# A nanobody interface on a Herbaspirillum response regulator

## The covered surface

The surface this nanobody covers is a leucine-rich helical patch, bordered by charged side chains and flanked by loops. It belongs to a Herbaspirillum response regulator with CheY-like receiver, AAA-type ATPase and DNA-binding domains, of which the sequence shown may be just one domain.

Target: MTASDPVILIIEDDEGLRMLARRRLEKRGYKVDSAGSIVQARSMVRDGGFDLLVIDYQLDDNMSGLDFYNELREEGVHIPAVMCSGFSDEWHVNEALRCGIAHVLPKTQDYLDELPDLVRLVLEQQAGTD

Starting nanobody: EVQLLESGGGLVQPGGSLRLSCAASGRSKNPPFMAWFRQAPGKERELVSEISIGGRTFYADSVKGRFTISRDNSKNTLYLQMNSLKPEDTAVYYCNAFVEDGLEVRSYWGQGTLVTVSS

A model of the two together, with the target as the first chain:
């Protein structure tokens, strides 16, 4: 029984953070693609093939990352997601979890180093619950 | 706000050396991560090297052994020593600093400095 490497989509408008997050995940053996906008992300998700989304909450003036996640859910796309957010208050975290986000990762100075372990945990949880 | 001032670009022969500098100023001292990116004509911007405040480094495979990233935290300055330069290294080089604003990390970019490697 051989499984392919999980394929991760990073959705982050900050080019520097996007590229560094990608490198952190690739170093851990994931296949990683990235999108700098919701428009790009929507097209890529429609083409399929992703096992997990890493979505920044603050993406675009017109739509948050959580709004985009909800759009995907309404369209029947059920890819597990980790949300990266500068908002640490209980309301924002609870709202994301209520909508189905697997985990919220606060964007602290350590979040890029923490991200790969969290991605692994979420992927393991999906395998265990299915 | 963070302001990034790059210097050290220019025209150099293949095999030559340049040292890029990026002075960071503004509200945040000692960003947790700083990096050099580059963008060659007709290509996407790519990560060249990064360094953490603690000194942990990363290099793209194309520059390993030739480039050395460093930072001087007392001067809030990032450096890139580029040796054994090749025509493929021709690009605009950008300084990038990752700054925590509350619980959010954002990056700031310099304006870029052109490095041309040509005979």
């Amino acid at each position: 029984m051989t499984a392919s490497d999980p394929v991760i989509l990073i959705i982050e408008d900050d080019e520097g953070l996007r590229m560094l997050a990608r490198r952190r995940l690739e170093k851990r053996g994931y296949k990683v693609d990235s999108a700098g906008s919701i428009v790009q992300a929507r097209s890529m998700v429609r083409d399929g093939g992703f096992d997990l989304l890493v979505i920044d909450y603050q993406l675009d003036d017109n739509m948050s990352g959580l709004d985009f996640y909800n759009e995907l859910r309404e369209e029947g796309v059920h890819i597990p997601a980790v949300m990266c957010s500068g908002f640490s208050d209980e309301w924002h975290v609870n709202e994301a979890l209520r909508c189905g986000i697997a985990h919220v990762l606060p964007k602290t100075q350590d979040y890029l180093d923490e991200l790969p372990d969290l991605v692994r945990l979420v992927l393991e949880q999906q395998a265990g619950t299915d | 706000e963070v302001q990034l001032l790059e210097s050290g670009g220019g025209l150099v022969q293949p095999g030559g050396s340049l040292r890029l500098s990026c002075a960071a100023s503004g509200r945040s001292k000692n960003p947790p991560f700083m990096a050099w990116f580059r963008q060659a004509p007709g290509k996407e911007r790519e990560l060249v090297s990064e360094i953490s405040i603690g000194g942990r480094t990363f290099y793209a495979d194309s520059v390993k052994g030739r480039f050395t990233i460093s930072r001087d935290n007392s001067k809030n300055t990032l450096y890139l020593q580029m040796n054994s330069l090749k025509p493929e290294d021709t690009a605009v080089y950008y300084c990038n600093a990752f700054v925590e604003d509350g619980l959010e990390v954002r990056s700031y970019w310099g304006q870029g400095t052109l490095v041309t490697v040509s005979s």

Numbering runs sequentially along each chain and follows no antibody scheme. All structures and binding outcomes here are computed from models of the complex, not measured.

Target L17 and L20 form the middle of the patch, with D14 and E15 toward one end, R23, R24 and K27 toward the other, and K107 through D113 alongside. The binder initially lays framework residues F37, L47 and W109 on the helix, with CDR2 at the basic end and CDR3 over the leucines. Each design makes one or two swaps in the working design, the best so far.

## The helical face and its neighboring loop

The first design is E50->R/E104->Y. Binder E50 lies against target L20 and forms a salt bridge with R24, while binder E104 only grazes target Q58 and G86. The result is a predicted loss, so the starting sequence stays. No reliable pose emerges. Placing arginine beside target R24 is a plausible cause, though the two swaps cannot be separated.

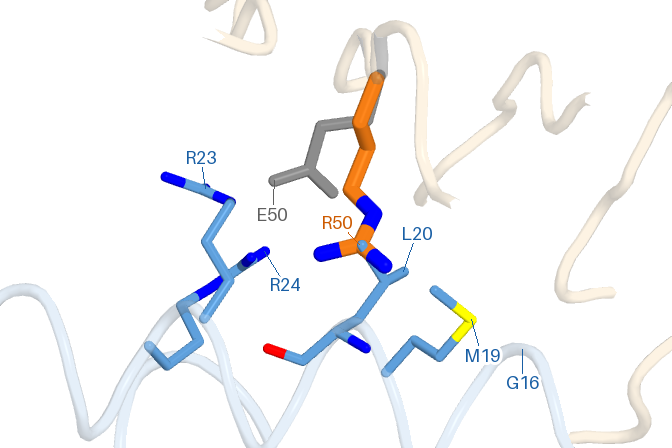
E50->R is laid onto the earlier design's pose near target L20, R23 and R24, with the old side chain gray, the new one orange and target residues blue. These views use one predicted model apiece and draw its polar contacts as dashes; a bond that most other predictions lack is treated as absent in the text.

V105->L lengthens a CDR3 side chain that rests on target L17 and K107. This design is predicted to bind more tightly and becomes the working design. Leucine keeps the L17 contact and forms a backbone-to-backbone hydrogen bond with target K107. Binder E100 now meets target T108, and binder E104 meets target K107, albeit near the like-charged D56. The longer side chain probably seats CDR3 better against the loop.

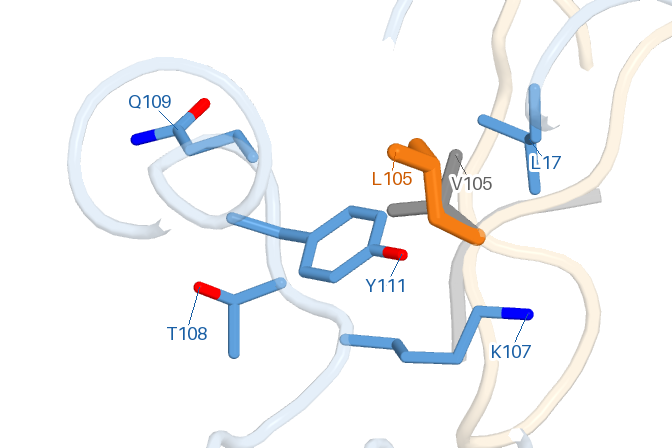
V105->L is shown with target L17, K107, T108 and Y111.

In CDR2, F58->D replaces a ring that leans on target R23. It brings a predicted gain and is carried forward. The aspartate forms salt bridges with both R23 and K27 of the target, suggesting that this basic edge is better served by a complementary charge than by aromatic packing.

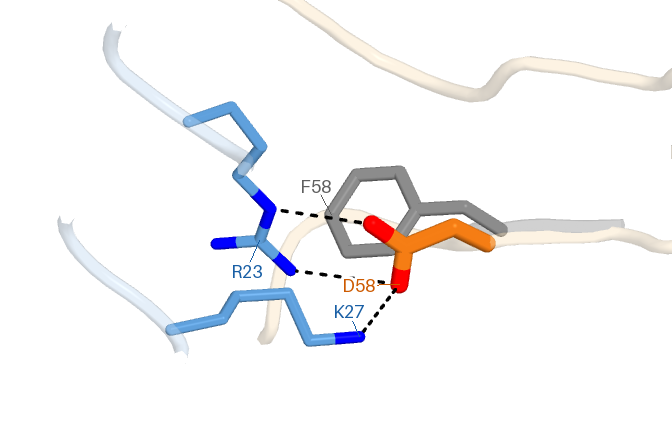
F58->D is shown with target R23 and K27.

## The rim of the site

Y59->R/E104->K alters binder Y59, whose backbone hydrogen-bonds to target R23, and the glutamate near target D56. The pair is inferior by the score and is dropped. Binder R59 keeps the backbone bond, and K104 gains salt bridges to target D13 and D56. However, the lysine also approaches target K107, and binder L105 loses its backbone bond there. The new charge pairs may come at the cost of CDR3's seating.

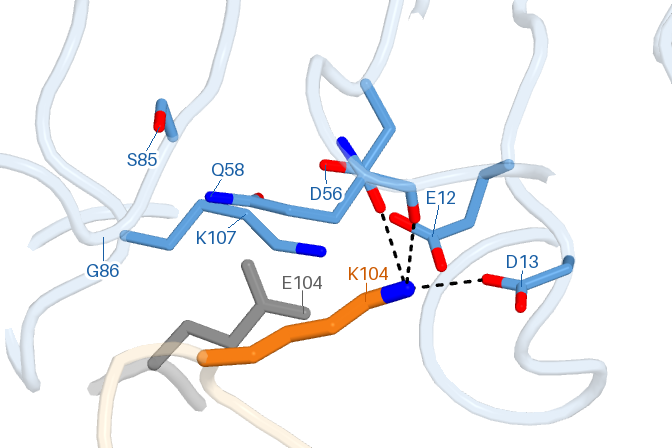
E104->K is shown with target D13, D56, Q58 and K107.

R56->K changes a CDR2 arginine that pairs with target D113 but also sits near the positive R24. Predicted binding is essentially unchanged, and arginine stays. Lysine makes no lasting contact, so the lost attraction and the relieved repulsion may roughly cancel.

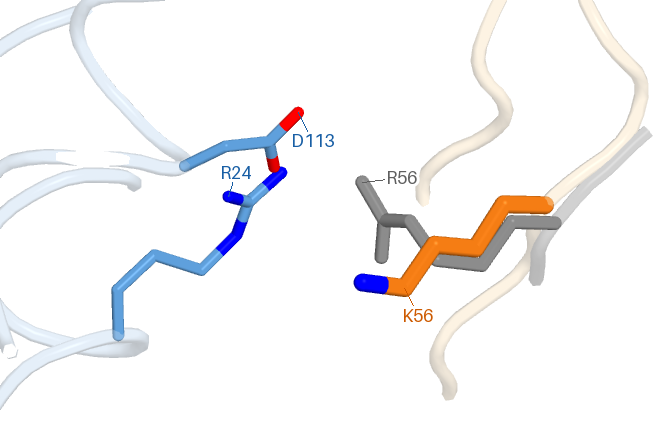
R56->K is shown with target R24 and D113.

Next comes F33->Y/E104->G. F33 in CDR1 only brushes target R24, Q109 and D113, and binder E104 still faces target D56. A predicted gain makes this the working design. Tyrosine packs against target Q109, L112 and D113 and hydrogen-bonds to their backbone. Glycine removes the acid from beside D56, and binder L105 settles against target K107 and Y111. Either swap could account for the improvement.

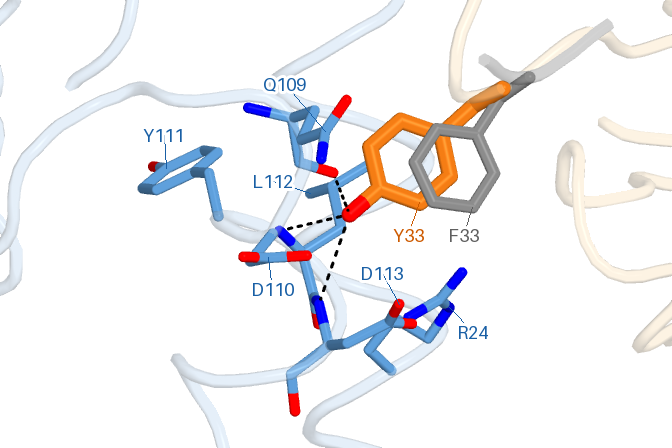
F33->Y is shown with target R24, Q109, L112 and D113.

Y33->N/G104->Y revisits both positions, replacing that well-connected tyrosine and a glycine that skims target G86 and K107. The design is predicted to bind much more weakly and is set aside. Asparagine retains none of the tyrosine's hydrogen bonds, while binder Y104 reaches target Q58 and F87. Lost contact at 33, a CDR3 less able to bend without glycine, or both could be responsible.

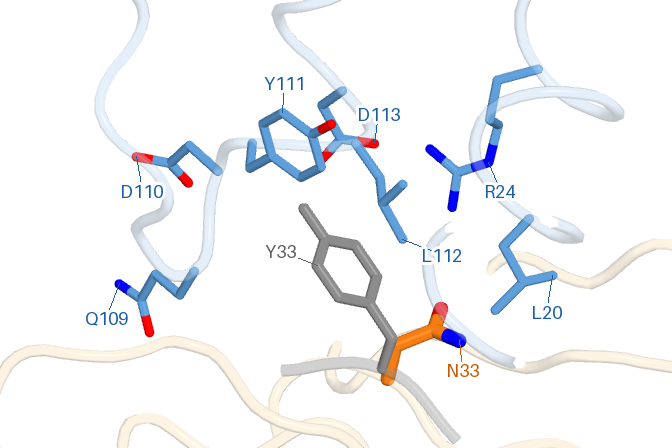
Y33->N is shown with target L20, R24, Q109, L112 and D113.

## The loop tips

I53->R/L103->F combines a CDR2 position that has no stable target contact with a CDR3 leucine resting on target F87. By the score it is level with the working design, which is retained. Arginine gains a hydrogen bond to target Q109, whereas phenylalanine only grazes G86 and F87. The effects may offset each other, or both may be small.

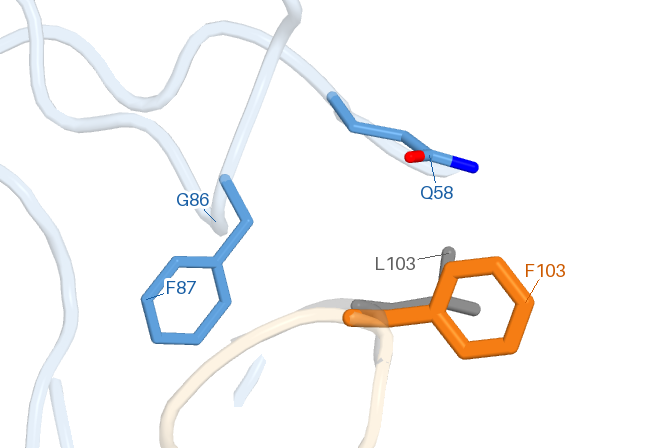
L103->F is shown with target Q58, G86 and F87.

G102->P stiffens CDR3 at a residue with no lasting hold on the target. The prediction hardly moves, and glycine stays. Proline makes no steady contact either, so the loop appears to tolerate it without benefit.

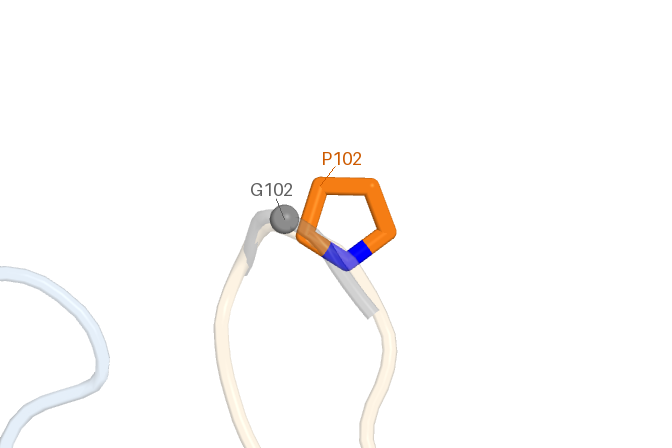
G102->P is shown with no target residue near enough to draw.

## Around the leucine patch

Y33->I/F98->L removes two aromatic rings from the binder. Y33 bonds to the target backbone at Q109, L112 and D113, and F98 covers target G16, L17 and L20. This design is superior by the score, and both swaps are kept. Isoleucine makes only glancing contacts, so the tyrosine's hydrogen bonds are dispensable in this setting. Binder L98 fits against target L17, L20 and L112, and binder S107 closes onto target G16. Smaller side chains may allow a closer fit, but neither swap can be credited alone.

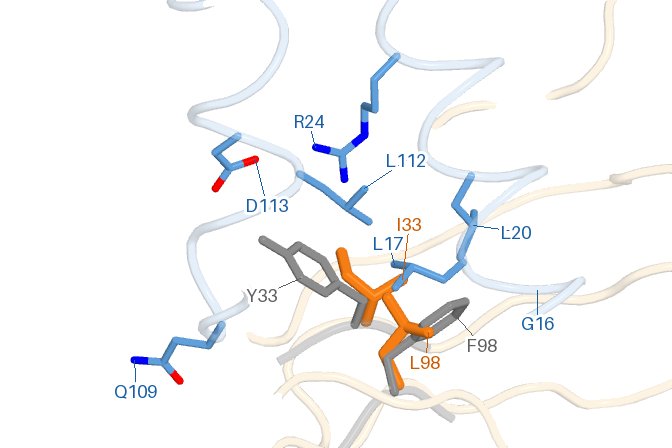
Y33->I/F98->L is shown with target G16, L17, L20, Q109 and L112.

L105->V/S107->E follows. Binder L105 lies against target K107 and Y111 and bonds to the K107 backbone, while binder S107 hydrogen-bonds to target D14 and touches G16. The predicted loss is large, and the pair is discarded. The model cannot place this variant with confidence. Valine undoes an earlier gain, and glutamate would bring negative charge up to target D14, so both may contribute.

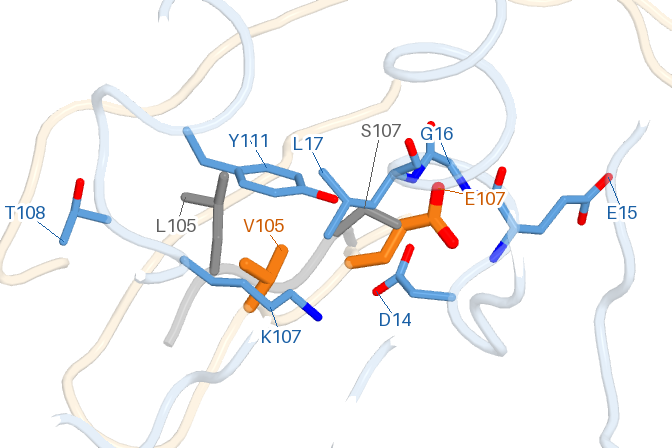
L105->V/S107->E is laid onto the earlier design's pose near target D14, G16, L17, K107 and Y111.

S107->F changes only that serine, the partner of target D14. It is far inferior by the score, and serine remains. The ring spreads over target D14, G16, L17 and L20, but the hydrogen bonds disappear. Binder L98 also loses target L17 and L20, and binder L103 loses target F87. Bulk here seems to displace the rest of CDR3.

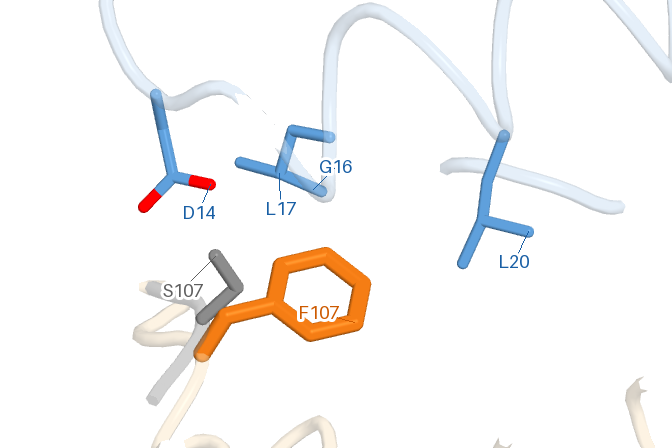
S107->F is shown with target D14, G16, L17 and L20.

## CDR2 and the basic edge

R56->L removes the binder charge lying between target R24 and D113. There is no clear predicted gain or loss, so the working design stands. Like lysine before it, leucine finds no steady contact, which reinforces the inference that this arginine contributes little overall.

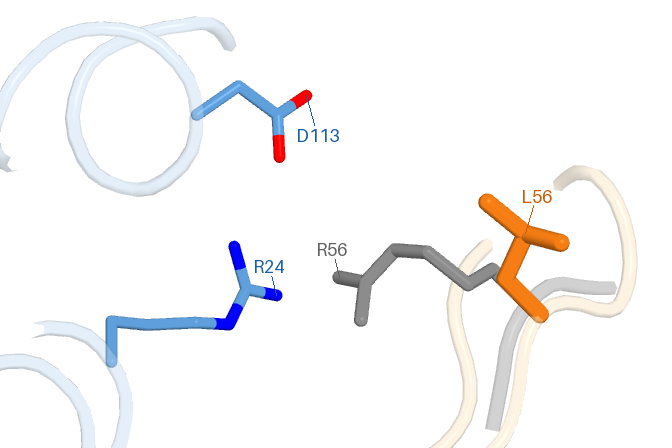
R56->L is shown with target R24 and D113.

E50->R/D58->G replaces two binder acids, E50 paired with target R24 and D58 with target R23 and K27. The design is predicted to bind far more weakly, and both acids are retained. Arginine still touches target L20 but now faces R24 with like charge, and glycine has no stable contact. Losing charge complementarity along this edge is the likely cause, although each swap's share is unknown.

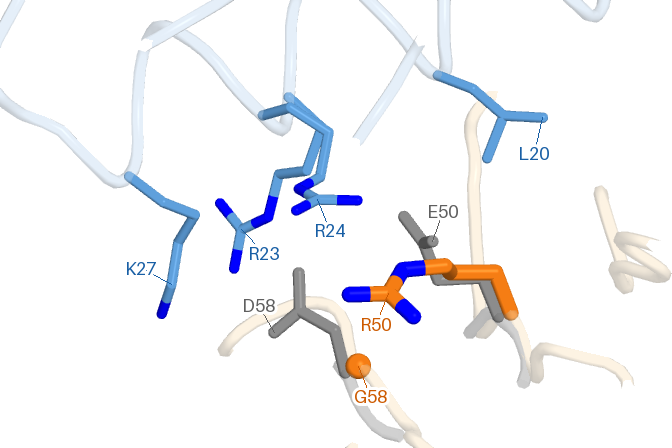
E50->R/D58->G is shown with target L20, R23, R24 and K27.

## Along CDR3

L98->S puts a small polar residue where binder leucine contacts target L17, L20 and L112. Predicted binding stays about the same, and leucine is kept. Serine scarcely reaches the patch, while binder L105 regains contact with target L17. That may compensate, but the contacts do not fully explain the tolerance.

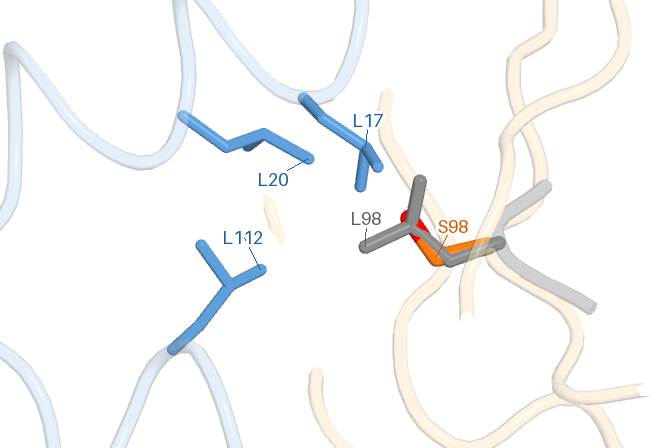
L98->S is shown with target L17, L20 and L112.

L103->T/R106->K changes the binder leucine on target F87 and an arginine that just brushes target D14. The score shows no real difference, and neither swap is adopted. Threonine gives up the F87 packing, and lysine remains marginal, suggesting that both positions are peripheral.

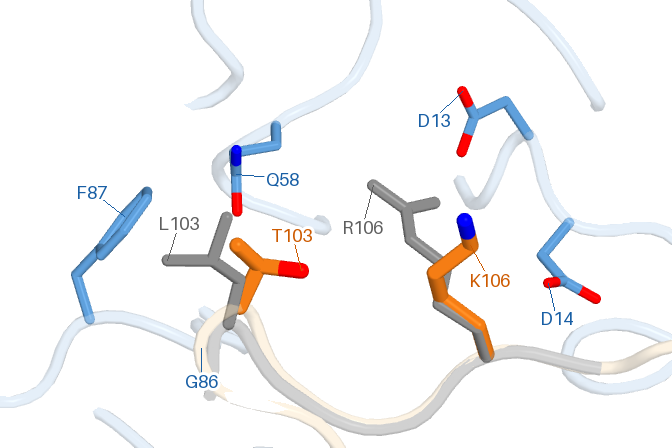
L103->T/R106->K is shown with target D14, Q58, G86 and F87.

## What the target wants

The best design overall carries F33->I/F58->D/F98->L/E104->G/V105->L. It is predicted to bind much more tightly than the starting nanobody, with a confidently modelled interface.

Final nanobody: EVQLLESGGGLVQPGGSLRLSCAASGRSKNPPIMAWFRQAPGKERELVSEISIGGRTDYADSVKGRFTISRDNSKNTLYLQMNSLKPEDTAVYYCNALVEDGLGLRSYWGQGTLVTVSS

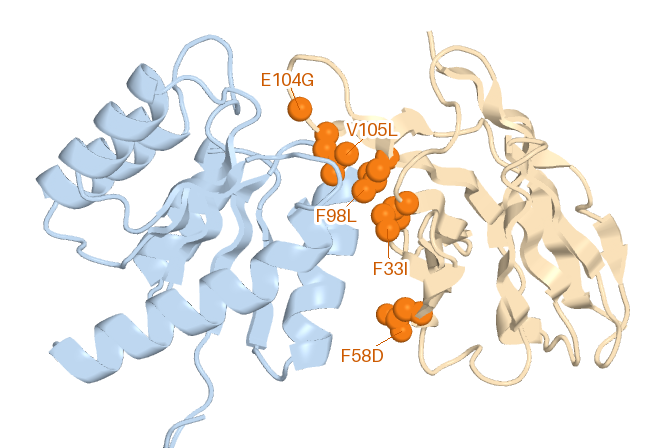
The whole final complex is shown with the target pale blue, the binder pale orange and side chains that differ from the start as orange spheres.

The predictions favor acids at binder positions 50 and 58, facing target R23, R24 and K27, with the direct evidence strongest for D58. In CDR3 they favor leucine over valine at 105, beside target K107 and Y111, and a small hydrogen-bonding residue at 107, opposite target D14. Binder F37, R45, L47 and W109 hold the helix in the final model, though none is varied.

Isoleucine at binder position 33, leucine at 98 and glycine at 104 are favored only as parts of paired swaps, and 98 also accepts serine. Positions 53, 56, 102, 103 and 106 appear permissive. The predictions argue against bulk at 107 and, less directly, against an acid there, arginine at 50, and lysine or tyrosine at 104. Above all, they disfavor adding contacts that dislodge those CDR3 already makes.